The target is an acyl carrier protein from Actinomycetes.

Target sequence: MERTGIIEHIRRSLTVALDREVTGLRETTALYEELGLDSAGTLELLLVLEDTLGFEVDPEELETEVFRTAGSLADYVAGHLVTTVDAGATA

Starting minibinder sequence: SPRRRRIIKEAYIKAEKEVNELLERLEKGLLSEEEILEIIKEKVRKISNEKGIIAARIYFLMVKIMFMLIMN

Predicted starting complex, target first:
């Protein structure tokens, strides 16, 4: 999955987690300060990402940097995606 | 989903109580951070036995997120 695809997926997942439309998401968008994400919303966001992207978050590996911005969350997500059959341009 | 939100809300209430109690003991010098982690892991295990692995995992994630937000 390309980075722009990951960011768009995060935007859609934020819409579910916040129960409101999220538009204009940038990599620099601060999840807590700009979008008002709280701890319950953060958990729902993670669970939505797990369900839709098929990876499992390890609570012991979570760090504050993961949720600083949409870009930092995209970095975390990219690190967890398994693409064993990904042919790149054919996705 | 309404079911997931109920599970998250229950986890939030339980985790908030536990985090506040653990932070009080940490501030008083009654617990180390290592001891706090072991207490959390034991509670995760108890929840797993009583309510299942999914509920336990949700609780663990919530507690971890709360510590991240409060301590930073």
């Amino acid at each position: 999955m390309e980075r722009t695809g990951i960011i768009e997926h995060i935007r859609r997942s934020l819409t579910v987690a916040l129960d409101r439309e999220v538009t204009g998401l940038r990599e620099t968008t601060a999840l807590y300060e700009e979008l008002g994400l709280d701890s319950a919303g953060t958990l729902e966001l993670l669970l939505v990402l797990e369900d839709t992207l098929g990876f499992e978050v390890d609570p012991e590996e979570l760090e504050t940097e993961v949720f600083r911005t949409a870009g930092s969350l995209a970095d975390y997500v990219a690190g967890h995606l398994v693409t064993t059959v990904d042919a790149g341009a054919t996705a | 989903s309404p079911r997931r939100r109920r599970i998250i809300k229950e986890a939030y209430i339980k985790a908030e109580k536990e985090v506040n109690e653990l932070l009080e003991r940490l501030e008083k010098g009654l617990l180390s951070e290592e001891e706090i982690l072991e207490i959390i892991k034991e509670k995760v295990r108890k929840i797993s036995n009583e309510k299942g692995i999914i509920a336990a995992r949700i609780y663990f994630l919530m507690v971890k997120i709360m510590f991240m937000l409060i301590m930073n």

All structures and effects described here are computed, not measured in an experiment.

The first round, p.Tyr12Trp/p.Lys41Arg, ranks lower than the starting design, which remains the parent. The binder's Trp12 rests against target Ser39, and its Arg41 preserves a salt bridge to target Glu60. However, binder Arg4, Arg5 and Ile8 all lose contacts, suggesting that the larger ring displaces helix 1.

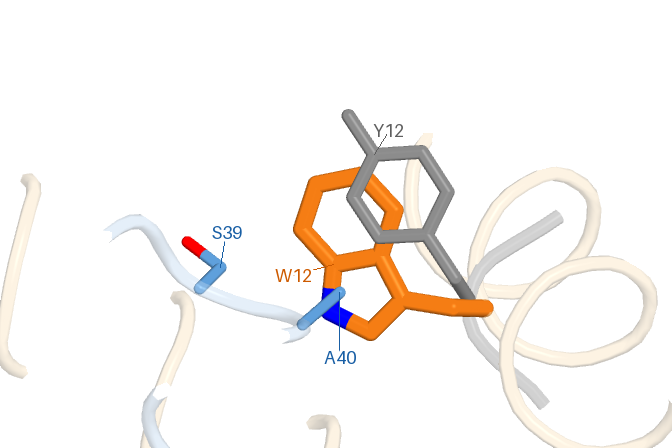
The p.Tyr12Trp change, with the old side chain in gray, the new one in orange and target Ser39 and Ala40 in blue. Here and below, any dashes link polar atoms that lie close in one sampled model; the description keeps to bonds found in a majority of the models.

With p.Lys41Arg/p.Arg57Phe/p.Leu61Tyr/p.Met62Ile, the predicted effect is strongly negative. No reliable complex emerges, so the cause is uncertain. In the parent, Arg57 on helix 3 pairs with target Glu50 and Glu56, which phenylalanine cannot do, and binder Leu61 fills a nonpolar site that tyrosine may overcrowd.

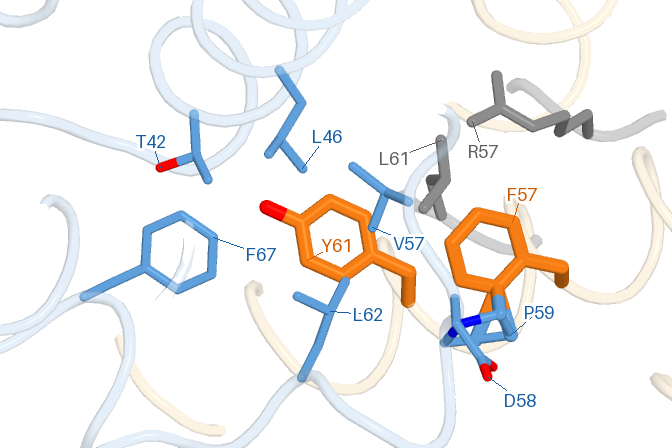
The p.Leu61Tyr/p.Arg57Phe changes near target Leu46, Val57, Pro59 and Leu62.

The p.Arg5Lys/p.Met68Leu variant is expected to be a stronger binder and becomes the parent. Binder Lys5 gives up the arginine's contacts with target Val16 and Asp19 and lies along Glu44, keeping that salt bridge. Binder Leu68 touches target Leu62, Glu63 and Phe67 as methionine does, but is less flexible. Either change could account for the gain.

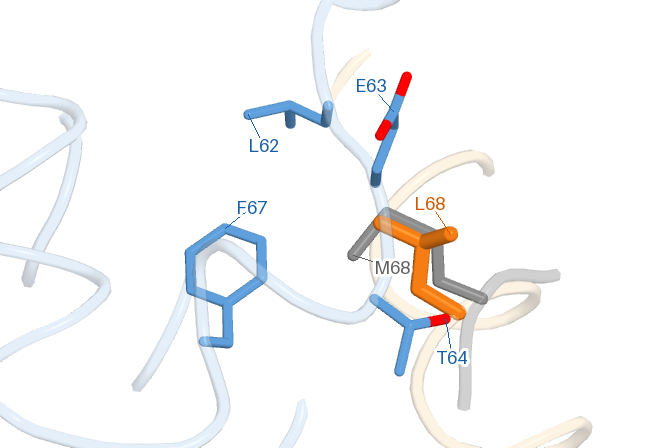
The p.Met68Leu change beside target Leu62, Glu63 and Phe67.

Next, p.Val44Ala/p.Met62Glu ranks far lower. Binder Glu62 hydrogen-bonds to target Ser39 but loses the methionine's contact with Ala40. Binder position 44 makes no lasting target contact, although alanine there might loosen the fold, and the two effects cannot be separated.

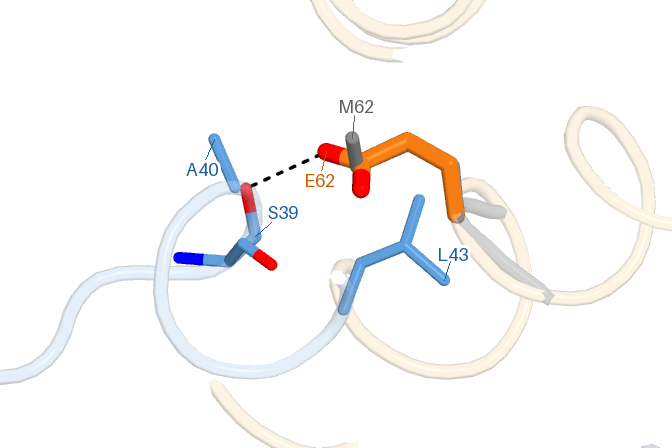
The p.Met62Glu change with target Ser39, Ala40 and Leu43.

A much weaker binder is expected from p.Phe60His/p.Ile65Val/p.Leu68Met/p.Leu69Asn. On the target, Glu60 loses its contact with binder position 60, and Leu43 is beyond the reach of the shorter valine. Binder Asn69 trades packing against target Tyr32, Asp38 and Ser39 for a hydrogen bond to the serine. Thinner nonpolar coverage along helix 3 is a likely cause.

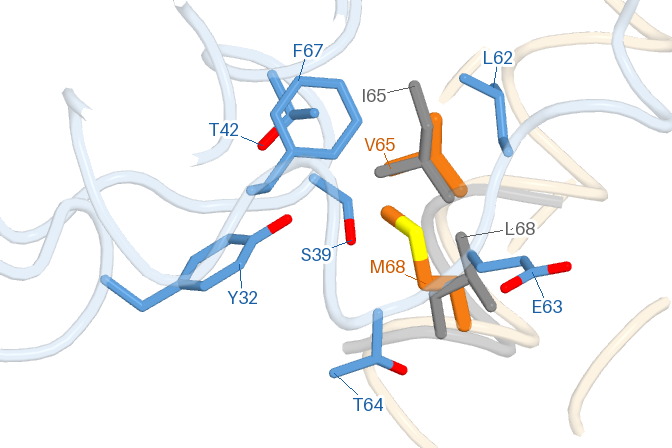
The p.Leu68Met/p.Ile65Val changes facing target Ser39, Thr42, Leu62 and Phe67.

For p.Pro2Glu/p.Lys5Arg/p.Glu27Gly/p.Leu69Phe, the predicted effect is large and negative. Binder Phe69 adds a contact with target Thr42, but position 5 loses its salt bridge to target Glu44, and binder Arg4 and Ile8 lose packing. The other changes lie off the interface, though glycine could destabilize helix 1.

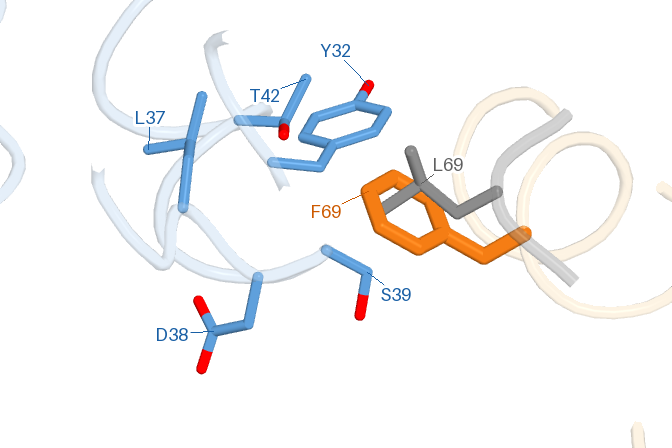
The p.Leu69Phe change near target Tyr32, Asp38, Ser39 and Thr42.

The p.Tyr12Phe/p.Lys64Phe round ranks far below the parent and gives no dependable binding geometry. The parent's Lys64 donates hydrogen bonds to the target backbone at Pro59 and Leu62. A rigid aromatic ring may fit poorly there, although the change at binder position 12 could also contribute.

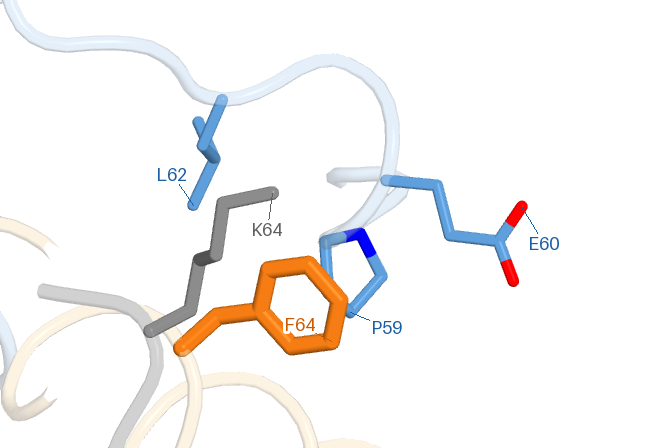
The p.Lys64Phe change beside target Pro59, Glu60 and Leu62.

The design carrying p.Lys5Thr/p.Ile8Thr/p.Met62Glu/p.Leu69His is expected to be a far weaker binder. Its short threonines largely withdraw from the target surface around Glu44. Binder Glu62 retains only target Leu43, and neither it nor the new histidine packs against target Ser39. The penalty may reflect these combined losses on helices 1 and 3.

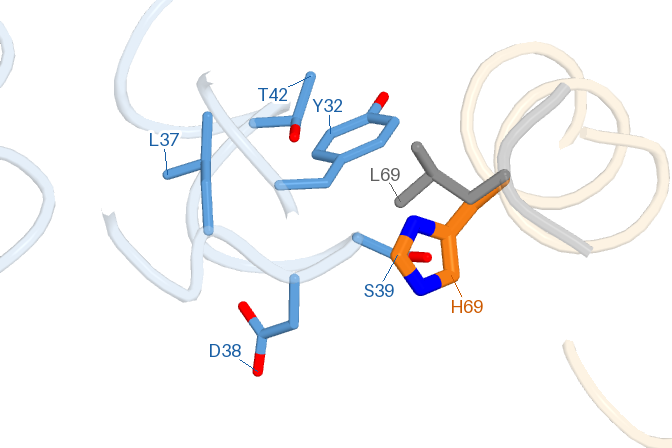
The p.Leu69His change with target Tyr32, Asp38 and Ser39.

The predicted effect of p.Met62Thr/p.Ile65Phe is strongly negative, and the binder cannot be placed with confidence. In the parent, both positions cover the target helix around Ser39 and Leu43. Shrinking one side chain while enlarging the other plausibly spoils that fit.

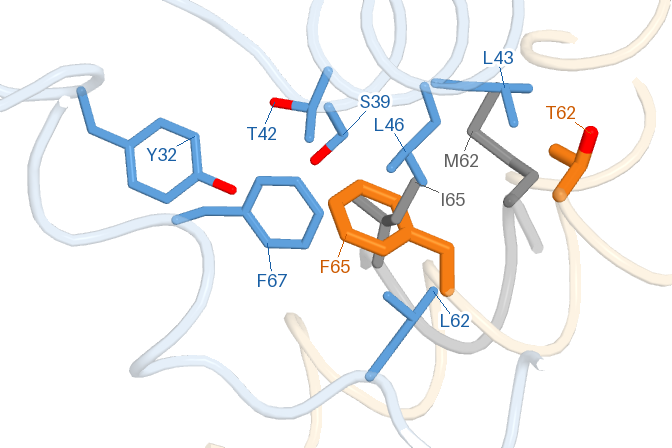
The p.Ile65Phe/p.Met62Thr changes near target Ser39, Thr42 and Leu43.

With p.Lys5Gln/p.Leu61Ile/p.Leu69Phe/p.Asn72Leu, the design ranks much lower. The neutral glutamine lets go of target Glu44, and the differently branched isoleucine no longer touches target Leu43. Binder Phe69 gains target Thr42 and binder Leu72 stays on target Thr64, apparently without offsetting those losses.

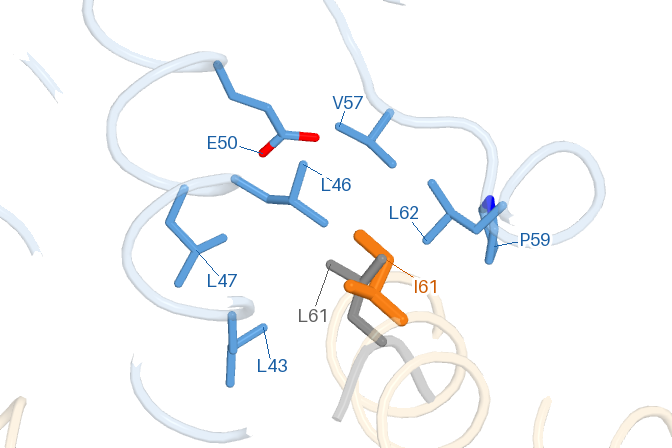
The p.Leu61Ile change among target Leu43, Val57 and Pro59.

The p.Arg4His/p.Ile8Pro variant ranks about level with the parent, which is retained. Binder His4 loses the salt bridge to target Asp51, and proline abandons the isoleucine's packing, while binder Tyr12 settles against target Ala40 and Leu43. This suggests that the contacts at the start of helix 1 are partly replaceable.

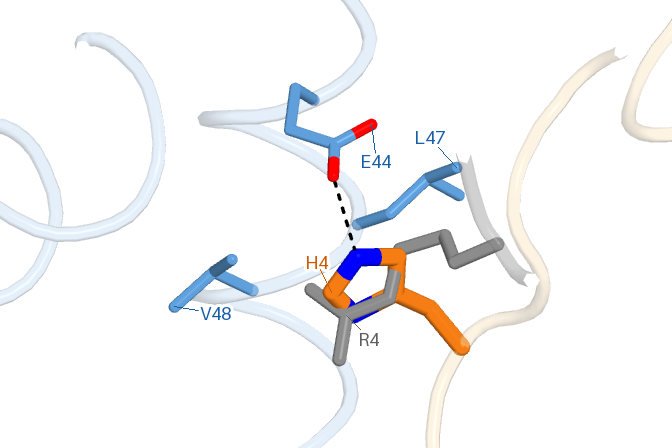
The p.Arg4His change near target Glu44, Leu47 and Val48, with the old binder overlaid on the new pose.

For p.Lys5Arg/p.Val44Leu/p.Leu68Met/p.Leu69Asn, a much weaker binder is expected. Binder Asn69 again exchanges broad packing for a hydrogen bond to target Ser39, and the salt bridges from binder positions 5 and 41 disappear. Both asparagine variants thus point toward a nonpolar preference at position 69, although neither isolates it.

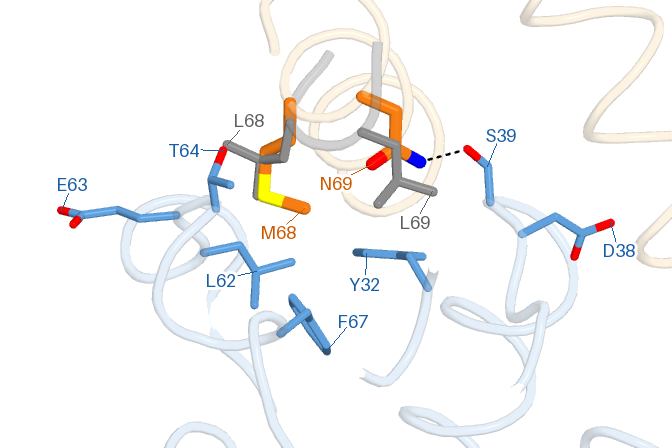
The p.Leu68Met/p.Leu69Asn changes with target Tyr32, Ser39, Leu62 and Phe67.

The p.Ser1Tyr/p.Lys64Tyr pair has a strongly negative predicted effect, with no trustworthy complex to inspect. The parent's Ser1 only grazes target Glu44, so the likelier cause is another aromatic ring at binder position 64, close to the target backbone.

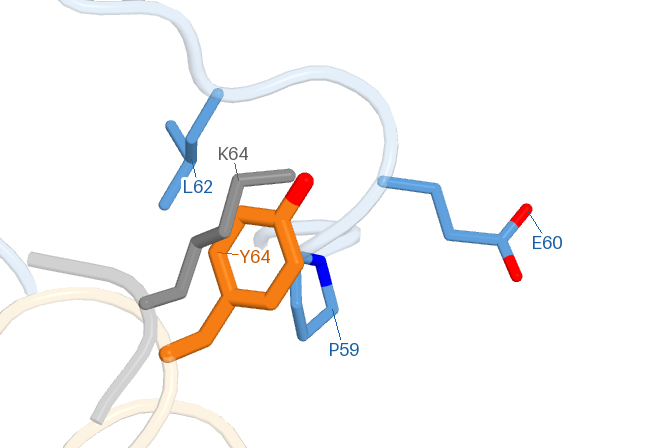
The p.Lys64Tyr change beside target Pro59, Glu60 and Leu62.

Next comes p.Phe60Leu/p.Met62His, which ranks far lower. The leucine keeps target Pro59 but loses Glu60, and the histidine loses target Ala40. The salt bridge from binder Lys41 also breaks, as it does in the His60 variant, so the binder's Phe60 ring may help position target Glu60.

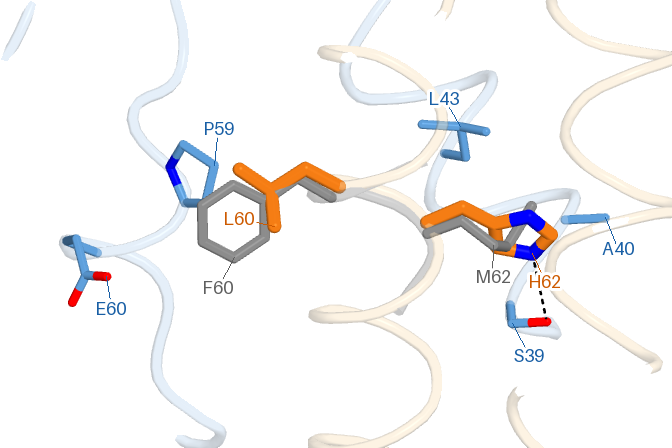
The p.Met62His/p.Phe60Leu changes facing target Ser39, Ala40, Leu43, Pro59 and Glu60.

With p.Lys14Leu/p.Ile58Tyr/p.Met62Glu/p.Leu69Met, the predicted effect is positive, and all four changes pass into the parent. Binder Tyr58 packs against target Leu47, whereas isoleucine only brushes Leu43. Binder Met69 preserves the contacts with target Tyr32, Asp38 and Ser39, binder Glu62 hydrogen-bonds to that serine, and binder Leu14 stays off the interface. Since the same glutamate appears in two much poorer designs, its value probably depends on context. The new tyrosine contact is a plausible but unproven source of the gain.

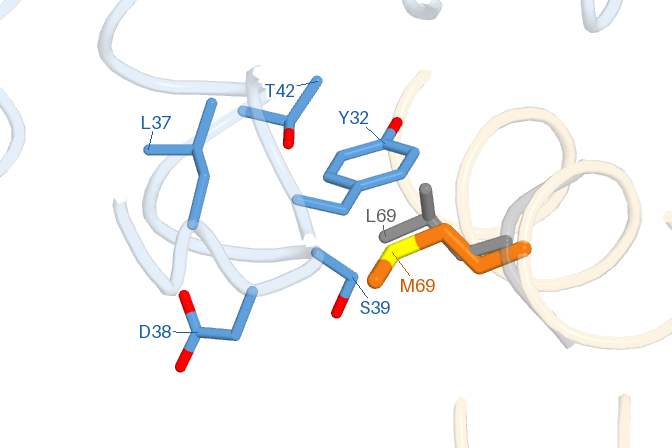
The p.Leu69Met change near target Tyr32, Asp38 and Ser39.

Against this parent, p.Ile8Ser/p.Arg57Met ranks far lower and yields no reliable pose. Methionine cannot reproduce the arginine's salt bridges to target Glu50 and Glu56 or its hydrogen bond to the Val57 backbone. Because the earlier proline variant tolerates losing the packing of binder Ile8, removal of the arginine is the likelier cause.

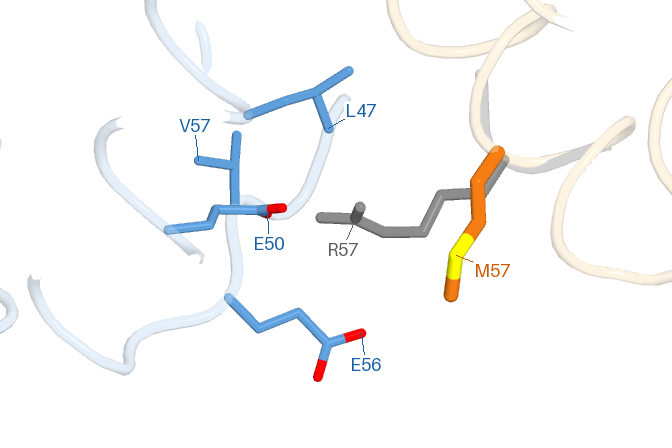
The p.Arg57Met change near target Glu50, Glu56 and Val57, with the variant overlaid on the parent's pose.

The p.Ala55Ser/p.Lys64Val variant is expected to be a stronger binder, and both changes are kept. Binder Val64 forgoes the lysine's backbone hydrogen bonds and packs against target Pro59 as well as Leu62. A compact nonpolar group seems to suit this site better than an aromatic ring, although binder Ser55, which makes no stable target contact, may contribute indirectly.

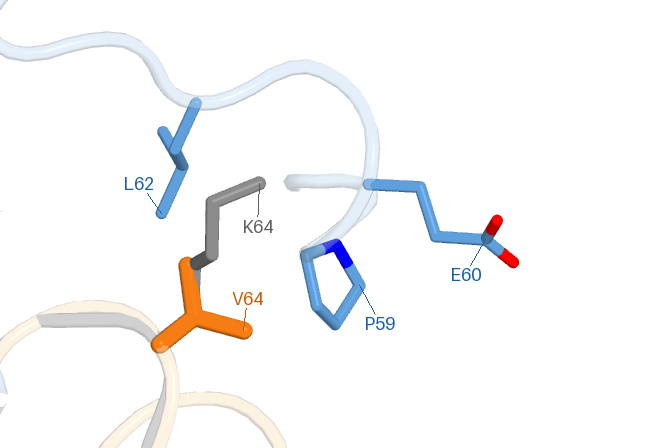
The p.Lys64Val change beside target Pro59, Glu60 and Leu62.

This design is the best overall and ranks far higher than the starting minibinder. It carries p.Arg5Lys/p.Lys14Leu/p.Ala55Ser/p.Ile58Tyr/p.Met62Glu/p.Lys64Val/p.Met68Leu/p.Leu69Met.

Final sequence: SPRRKRIIKEAYILAEKEVNELLERLEKGLLSEEEILEIIKEKVRKISNEKGIISARYYFLEVVIMFLMIMN

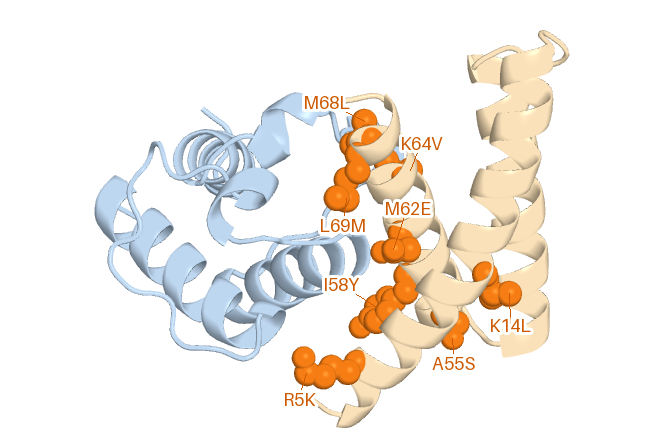
The whole final complex, with the target in pale blue, the binder in pale orange and side chains that differ from the start as orange spheres.

The predictions favor a binder whose helix 3 lays nonpolar side chains across target Tyr32, Leu43, Leu47, Pro59, Leu62 and Phe67. On the binder, this means aromatic residues at positions 58 and 60, leucine at 61 and 68, a compact valine at 64, isoleucine at 65, and methionine or leucine at 69. Binder position 62 can be methionine or, in a suitable context, a glutamate that hydrogen-bonds to target Ser39. Positive charges complement the target's acidic surroundings: binder Arg57 meets target Glu50 and Glu56, and binder Lys41 meets target Glu60. On helix 1, Arg4, Lys5 and Ile8 add salt bridges and packing that appear more replaceable.

The predictions disfavor aromatic residues at binder positions 61, 64, 65 and 69, polar residues at 69, and loss of either the ring at 60 or the charge at 57. Every round combines several changes, so each of these preferences remains an inference.